# A helical minibinder against a hemerythrin domain

## The starting design and its site

The starting design was a 67-residue minibinder of four helices, modelled against a hemerythrin HHE cation binding domain-containing protein from Bacteroidota. Every structure and binding effect described here was computed rather than measured.

Starting design: MTPEEVERIREALREMYREGIIDEDQMEDLLEWMDYLVREYGLSIDDMIDILGIPEEIYKELKRRAQ

Target: MTPKPLKRHKALQPLSREHHHGLLLSWKIRSGFSKNIEIERIKQYADWFFENHLIPHFALEETHIFTILPSDNELVKRALAEHRRLKRLFTNDEDAAKNLHKIEEELEQHIRFEERTLFPEIQKAATEEQLALIAEIHHEEGFVDNVKDEFWR

The binder sat mainly on its second and third helices and the loop between them. Along helix 2, W33 lay against target R17 and H20, Y36 against target H21, and L37 against target L24. From the loop, Y41 nestled among target L24, W27, K28 and W152, with hydrogen bonds to K28 and D145. Binder L43, D47 and I51 gathered around target W27, with I51 also reaching L24.

Farther out, binder D25 formed a salt bridge with target K7, and binder I58 rested on target L6. Binder D50 paired with target R112 while lying near the like charge of target E108.

Each candidate was made from the best design so far, called the reference, and compared with it.

## The end of helix 2 and the adjoining loop

With E40R, the predicted affinity of the binder for the target rose. The glutamate, at the end of helix 2, had made a backbone hydrogen bond with target R153, whereas the arginine only grazed that residue, so the immediate contacts did not explain the gain. In some later models R40 formed a salt bridge with target E150, which suggested that a positive charge could be useful on this edge. The edit was carried forward.

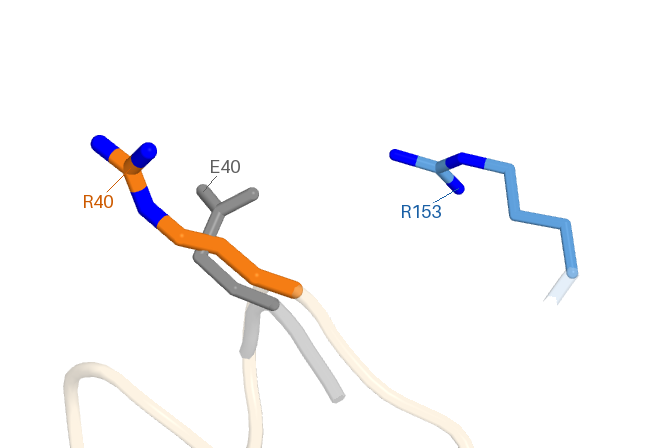
E40R beside target R153, with the old side chain in gray, the new one in orange and the target in blue. Throughout, dashed lines are the polar contacts of just the one model drawn; some don't hold up in repeat predictions, and the text doesn't count them.

Upon the paired edits I22L and Y41F, the complex was predicted to form less readily. Binder I22, in the loop before helix 2, had only brushed target P5, while Y41 had lain among target L24, W27, K28 and W152 and hydrogen-bonded to K28. The candidate could not be placed reliably on the target. Phenylalanine keeps the ring but lacks the hydroxyl, making lost hydrogen bonding a plausible cause, although a contribution from I22L could not be excluded. Neither edit was kept.

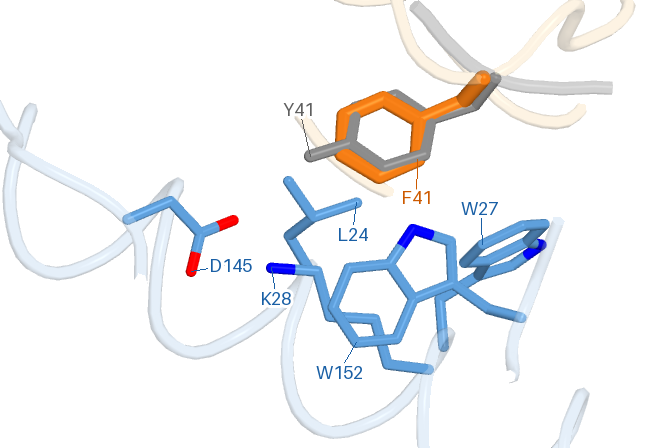
Y41F among target L24, W27, K28, D145 and W152.

## Helices 3 and 4 and the charged margins

The outcome of Y59E was a predicted gain in binding. The tyrosine in helix 4 had made no lasting contact with the target, and the glutamate came just within reach of target R112 and R116. Attraction between opposite charges does not require close packing, so an acid near these arginines probably helped even at a distance. Y59E joined E40R in the reference.

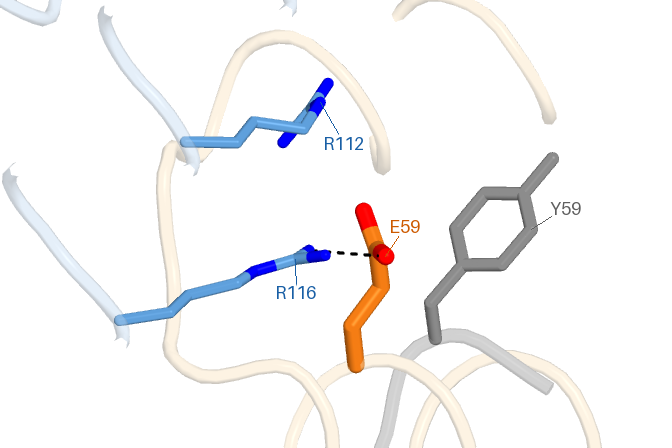
Y59E with target R112 and R116.

Judged against the reference, the I51A candidate had a far looser predicted hold on the target. The isoleucine in helix 3 had pressed against target W27, and with alanine no dependable binding arrangement emerged. A methyl group presumably covered too little of this hydrophobic surface. I51 was retained.

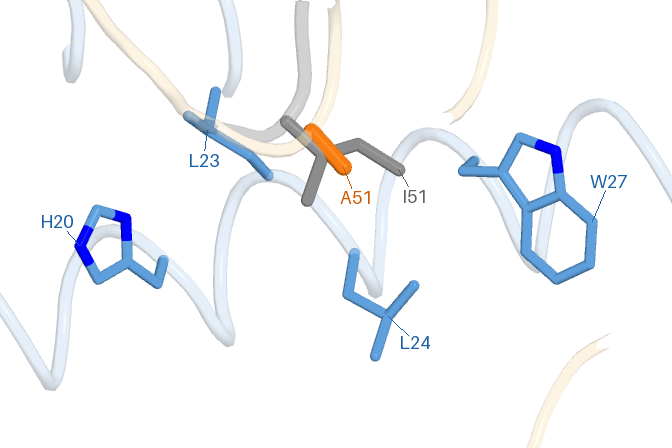
I51A with target H20, L23, L24 and W27.

When D29E and E56R were made together, computed binding stayed about where it was. At position 29 in helix 2, the longer acid preserved the salt bridge with target R17. At position 56 in helix 4, arginine gave up the glutamate's marginal contact with target R116. Changes elsewhere may have offset one another: binder D23 gained a salt bridge with target K7, for example, while binder I54 lost a backbone hydrogen bond with target R116. The reference was unchanged.

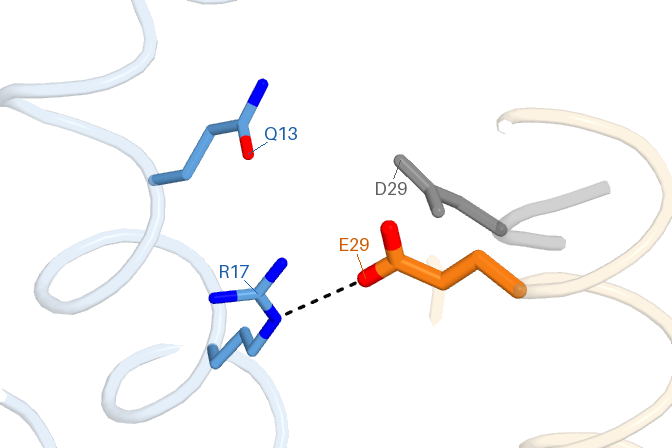
D29E with target Q13 and R17.

With D25A and E56P, predicted affinity fell. Binder D25, early in helix 2, no longer had a stable target partner in this reference, and alanine found none. Proline lost the light contact of E56 with target R116. The binder also shifted, bringing its Q26, W33 and R40 into contact with target L6, R17 and E150, respectively, and breaking the backbone hydrogen bond of its I54 with target R116. Proline may have constrained the entrance to helix 4, but the edits were not separated, and both were discarded.

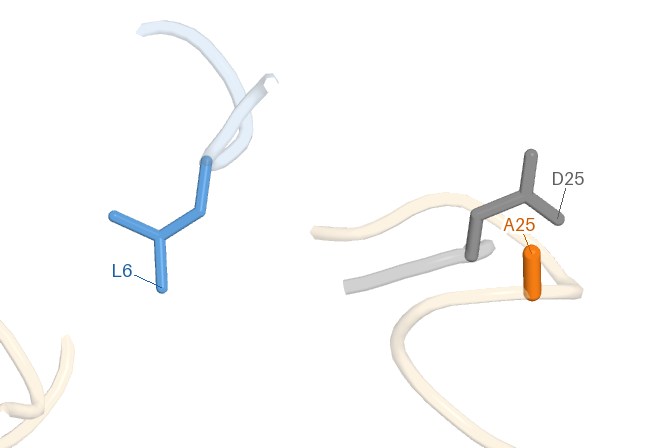
D25A with target L6.

## The central face and its helix 4 flank

Upon L37Y, the modelled complex formed far less readily. The leucine in helix 2 had met target L24 in a simple aliphatic contact, and the tyrosine candidate had no well-defined position on the target. A larger, rigid ring with a polar tip probably fitted poorly between the helices. Leucine stayed.

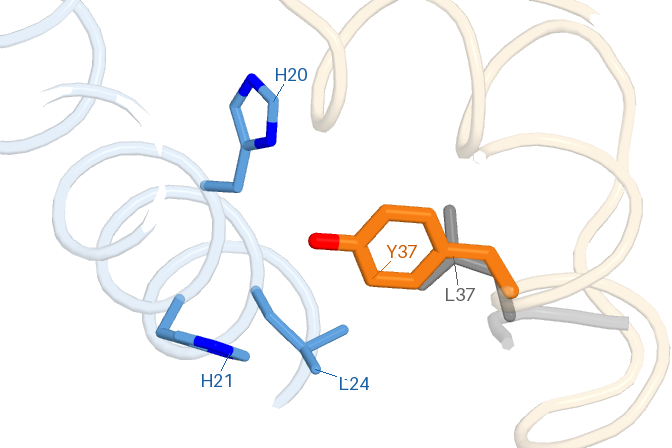
L37Y with target H20, H21 and L24.

The outcome of E56Q was no real change in predicted binding. Glutamine skimmed target R116 just as glutamate had, suggesting that the charge at this helix 4 position contributed little in this reference. That agreed with the neutral result of the earlier pair containing E56R. The edit was not adopted.

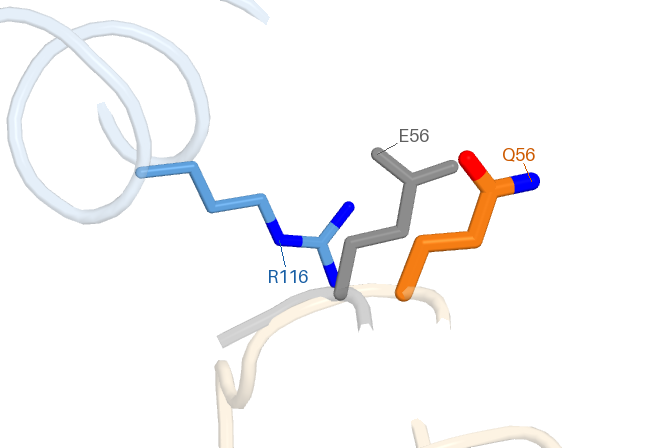
E56Q beside target R116.

Compared with the reference, the L43V candidate was predicted to hold the target more loosely. Both side chains reached target W27 from the loop after helix 2, and binder L52 even gained a backbone hydrogen bond with target H20, so the contacts alone did not account for the loss. The shorter, β-branched valine may have covered the indole less well or suited the loop less. L43 was kept.

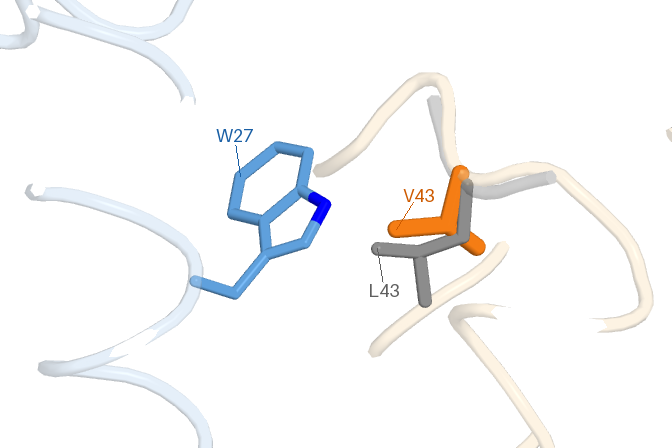
L43V beside target W27.

When Y36S was made, predicted binding went down sharply. The tyrosine in helix 2 had rested on target H21, whereas serine made no persistent contact. Binder Y41 also lost its hydrogen bond to target K28, and new polar contacts from binder D23 and Q26 to target K7 and L6 did not compensate. The loss of a broad aromatic surface was a likely cause, perhaps compounded by the low helix propensity of serine. The edit was rejected.

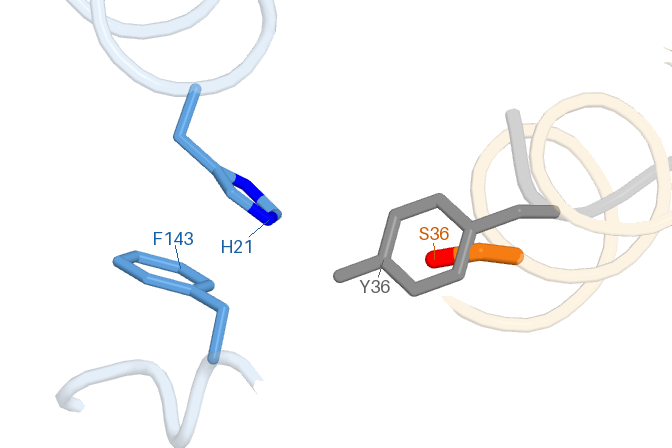
Y36S with target H21 and F143.

With Y36S and I51Y together, computed affinity fell steeply. In the reference these positions had contacted target H21 and W27, respectively, but the candidate gave no trustworthy bound structure. Because Y36S alone had already caused a large loss, the result said little about tyrosine at position 51, except that it did not rescue the serine. Neither edit went forward.

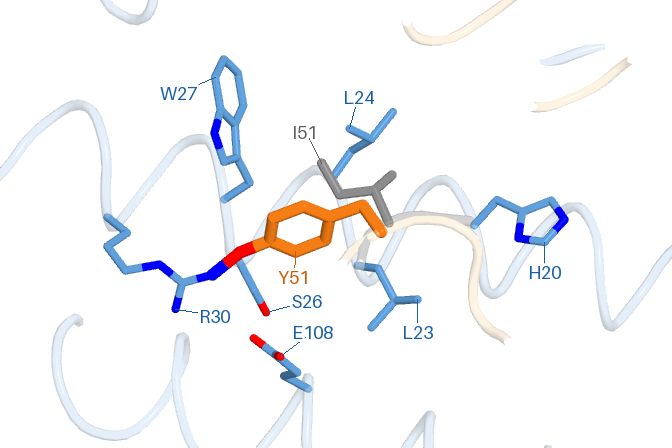
I51Y with target H20, L23, L24, S26, W27, R30 and E108.

Upon D35R and L43E, the complex was expected to form much less readily. Binder D35 in helix 2 had lacked a regular target partner, while L43 had lain against target W27. Where the edited binder would sit remained uncertain. Placing a carboxylate against the indole was the more obvious liability, and fitted the sensitivity seen with L43V, but D35R was never examined alone. Both edits were dropped.

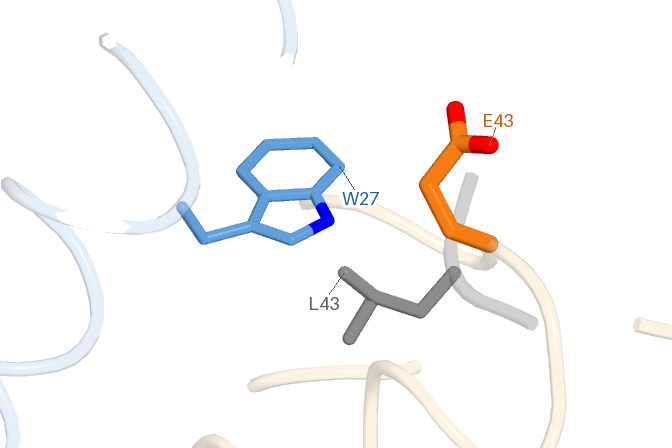
L43E beside target W27.

The outcome of Y41L was a large loss of predicted binding. Leucine kept this loop position's contact with target L24, but gave up the packing against W27, K28 and W152 and the hydrogen bonds to K28 and D145. Nearby, binder Y36 moved from target H21 to L24, and binder D47 let go of target W27. Together with the pair containing Y41F, this suggested that the pocket favored both the reach of an aromatic ring and a hydroxyl at its tip. Y41 remained.

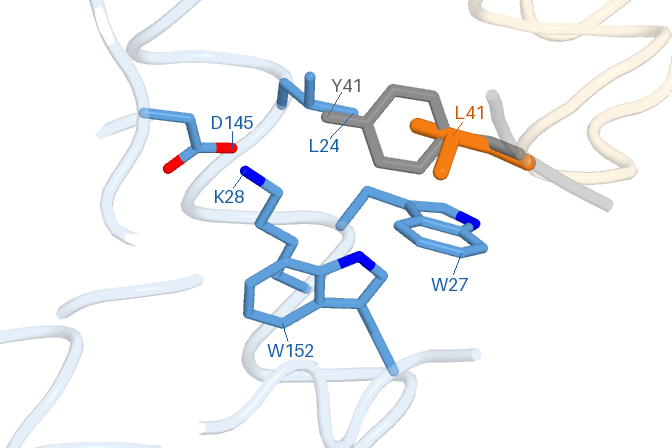
Y41L among target L24, W27, K28, D145 and W152.

## The side facing the target's N-terminal loop

Set against the reference, the D25M candidate had a much weaker predicted grip on the target. The aspartate had made no consistent target contact, and the methionine candidate could not be positioned with confidence, leaving the loss unexplained by contacts. An acid may have stabilized the start of helix 2 or complemented the basic target loop carrying K7 and R8. Either reading was compatible with the earlier loss for the pair containing D25A. D25 was retained.

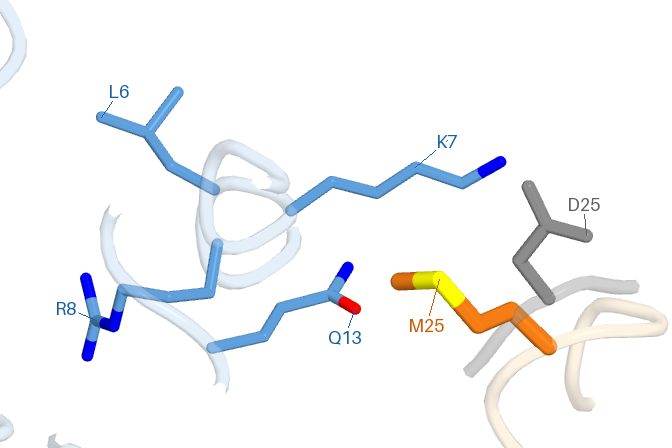
D25M with target L6, K7, R8 and Q13.

When D29Y and P55F were introduced together, predicted binding went up greatly. In helix 2, Y29 exchanged the aspartate's salt bridge with target R17 for packing against R17 and H20 and a hydrogen bond to H20. In the loop before helix 4, proline had scarcely reached target R116, whereas F55 lay along target L6, K7 and R8. Aromatic rings can cover the aliphatic stems of lysine and arginine, which may explain why they suited such basic surfaces.

Binder D23 also gained a salt bridge with target K7, and binder Q26 a hydrogen bond to the backbone of target L6. The improvement came even though binder R40 approached the like charge of target R153, binder Y36 and I51 lost their packing against target H21 and W27, and binder Y41 lost its hydrogen bond to target K28. Neither edit could be credited separately, and both entered the reference.

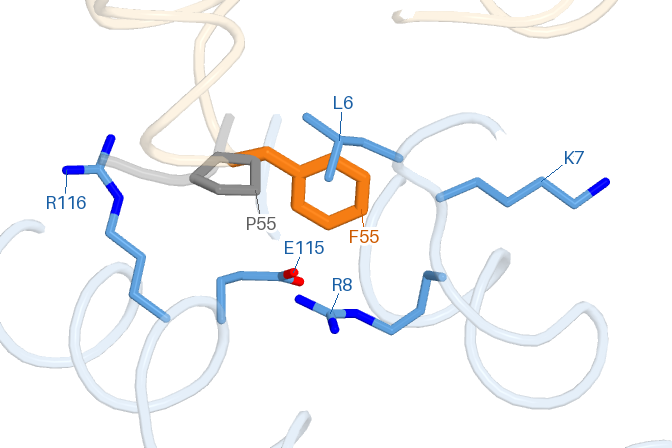
P55F with target L6, K7, R8, E115 and R116.

## The helix 2 face and helix 1

With L37Y made in this new reference, predicted affinity fell. This time the tyrosine could be modelled against target L24, as the leucine had been, but binder Q26 lost its hydrogen bond to the backbone of target L6. The penalty was smaller than before, yet losses in both backgrounds suggested that the site suited a compact aliphatic side chain better. L37 was again kept.

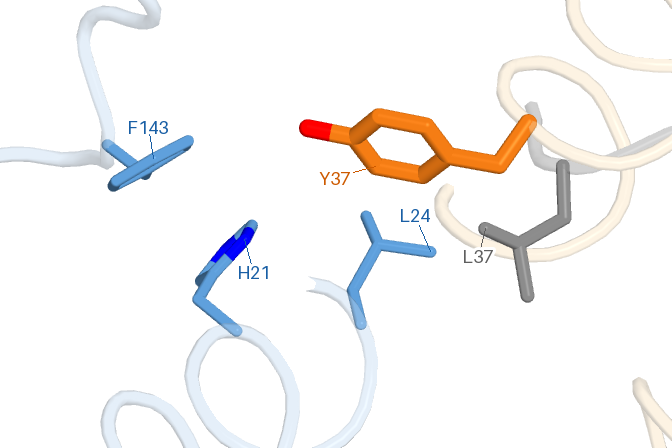
L37Y with target H21, L24 and F143.

Upon I9V, the complex was predicted to form far less readily. Binder I9, in helix 1, had no sustained contact with the target, and the valine candidate yielded no reliable placement. Interface contacts offered no explanation, although removing a methylene group may have disturbed the binder's own packing. The edit was not kept.

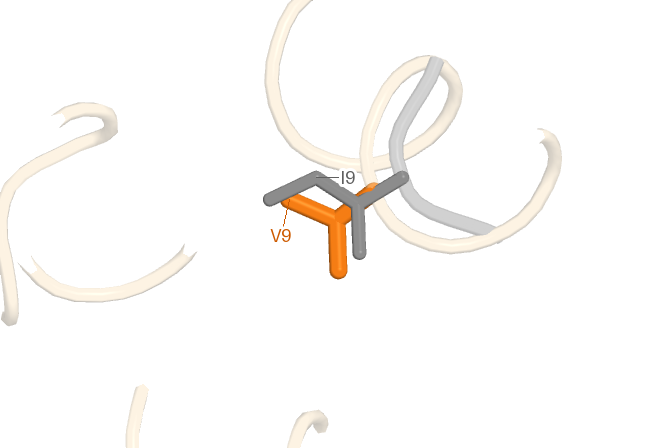
I9V, with the candidate laid onto the pose of the reference and no target residue near enough to be drawn.

## The interface as a whole

The best design carried D29Y, E40R, P55F and Y59E. Its predicted binding was far better than that of the starting design, and its interface was modelled with confidence.

Final design: MTPEEVERIREALREMYREGIIDEDQMEYLLEWMDYLVRRYGLSIDDMIDILGIFEEIEKELKRRAQ

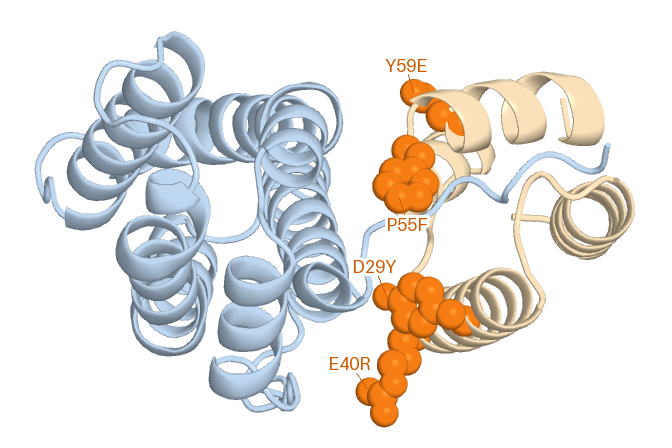
The final complex, with the target in pale blue, the binder in pale orange and the side chains that differ from the start as orange spheres.

The predictions favored a binder that covered target L24 and W27 with well-fitted hydrophobic side chains: leucine at binder positions 37 and 43, isoleucine at 51, and a tyrosine at 41 that also reached target K28, W152 and D145. They favored extending this face with the aromatic pair of Y29, beside binder W33 at target H20, and F55, along target L6 to R8. At the margins they preferred arginine at 40, near target E150, and glutamate at 59, near target R116, while the charge at 56 appeared to matter little.

They disfavored shrinking binder residues 41, 43 or 51, enlarging 37 to tyrosine and, less certainly, placing an acid at 43 or proline at 56. They also favored preserving binder I9, D25 and Y36. None was a prominent contact in the final model, yet a single edit at each had brought a large predicted loss.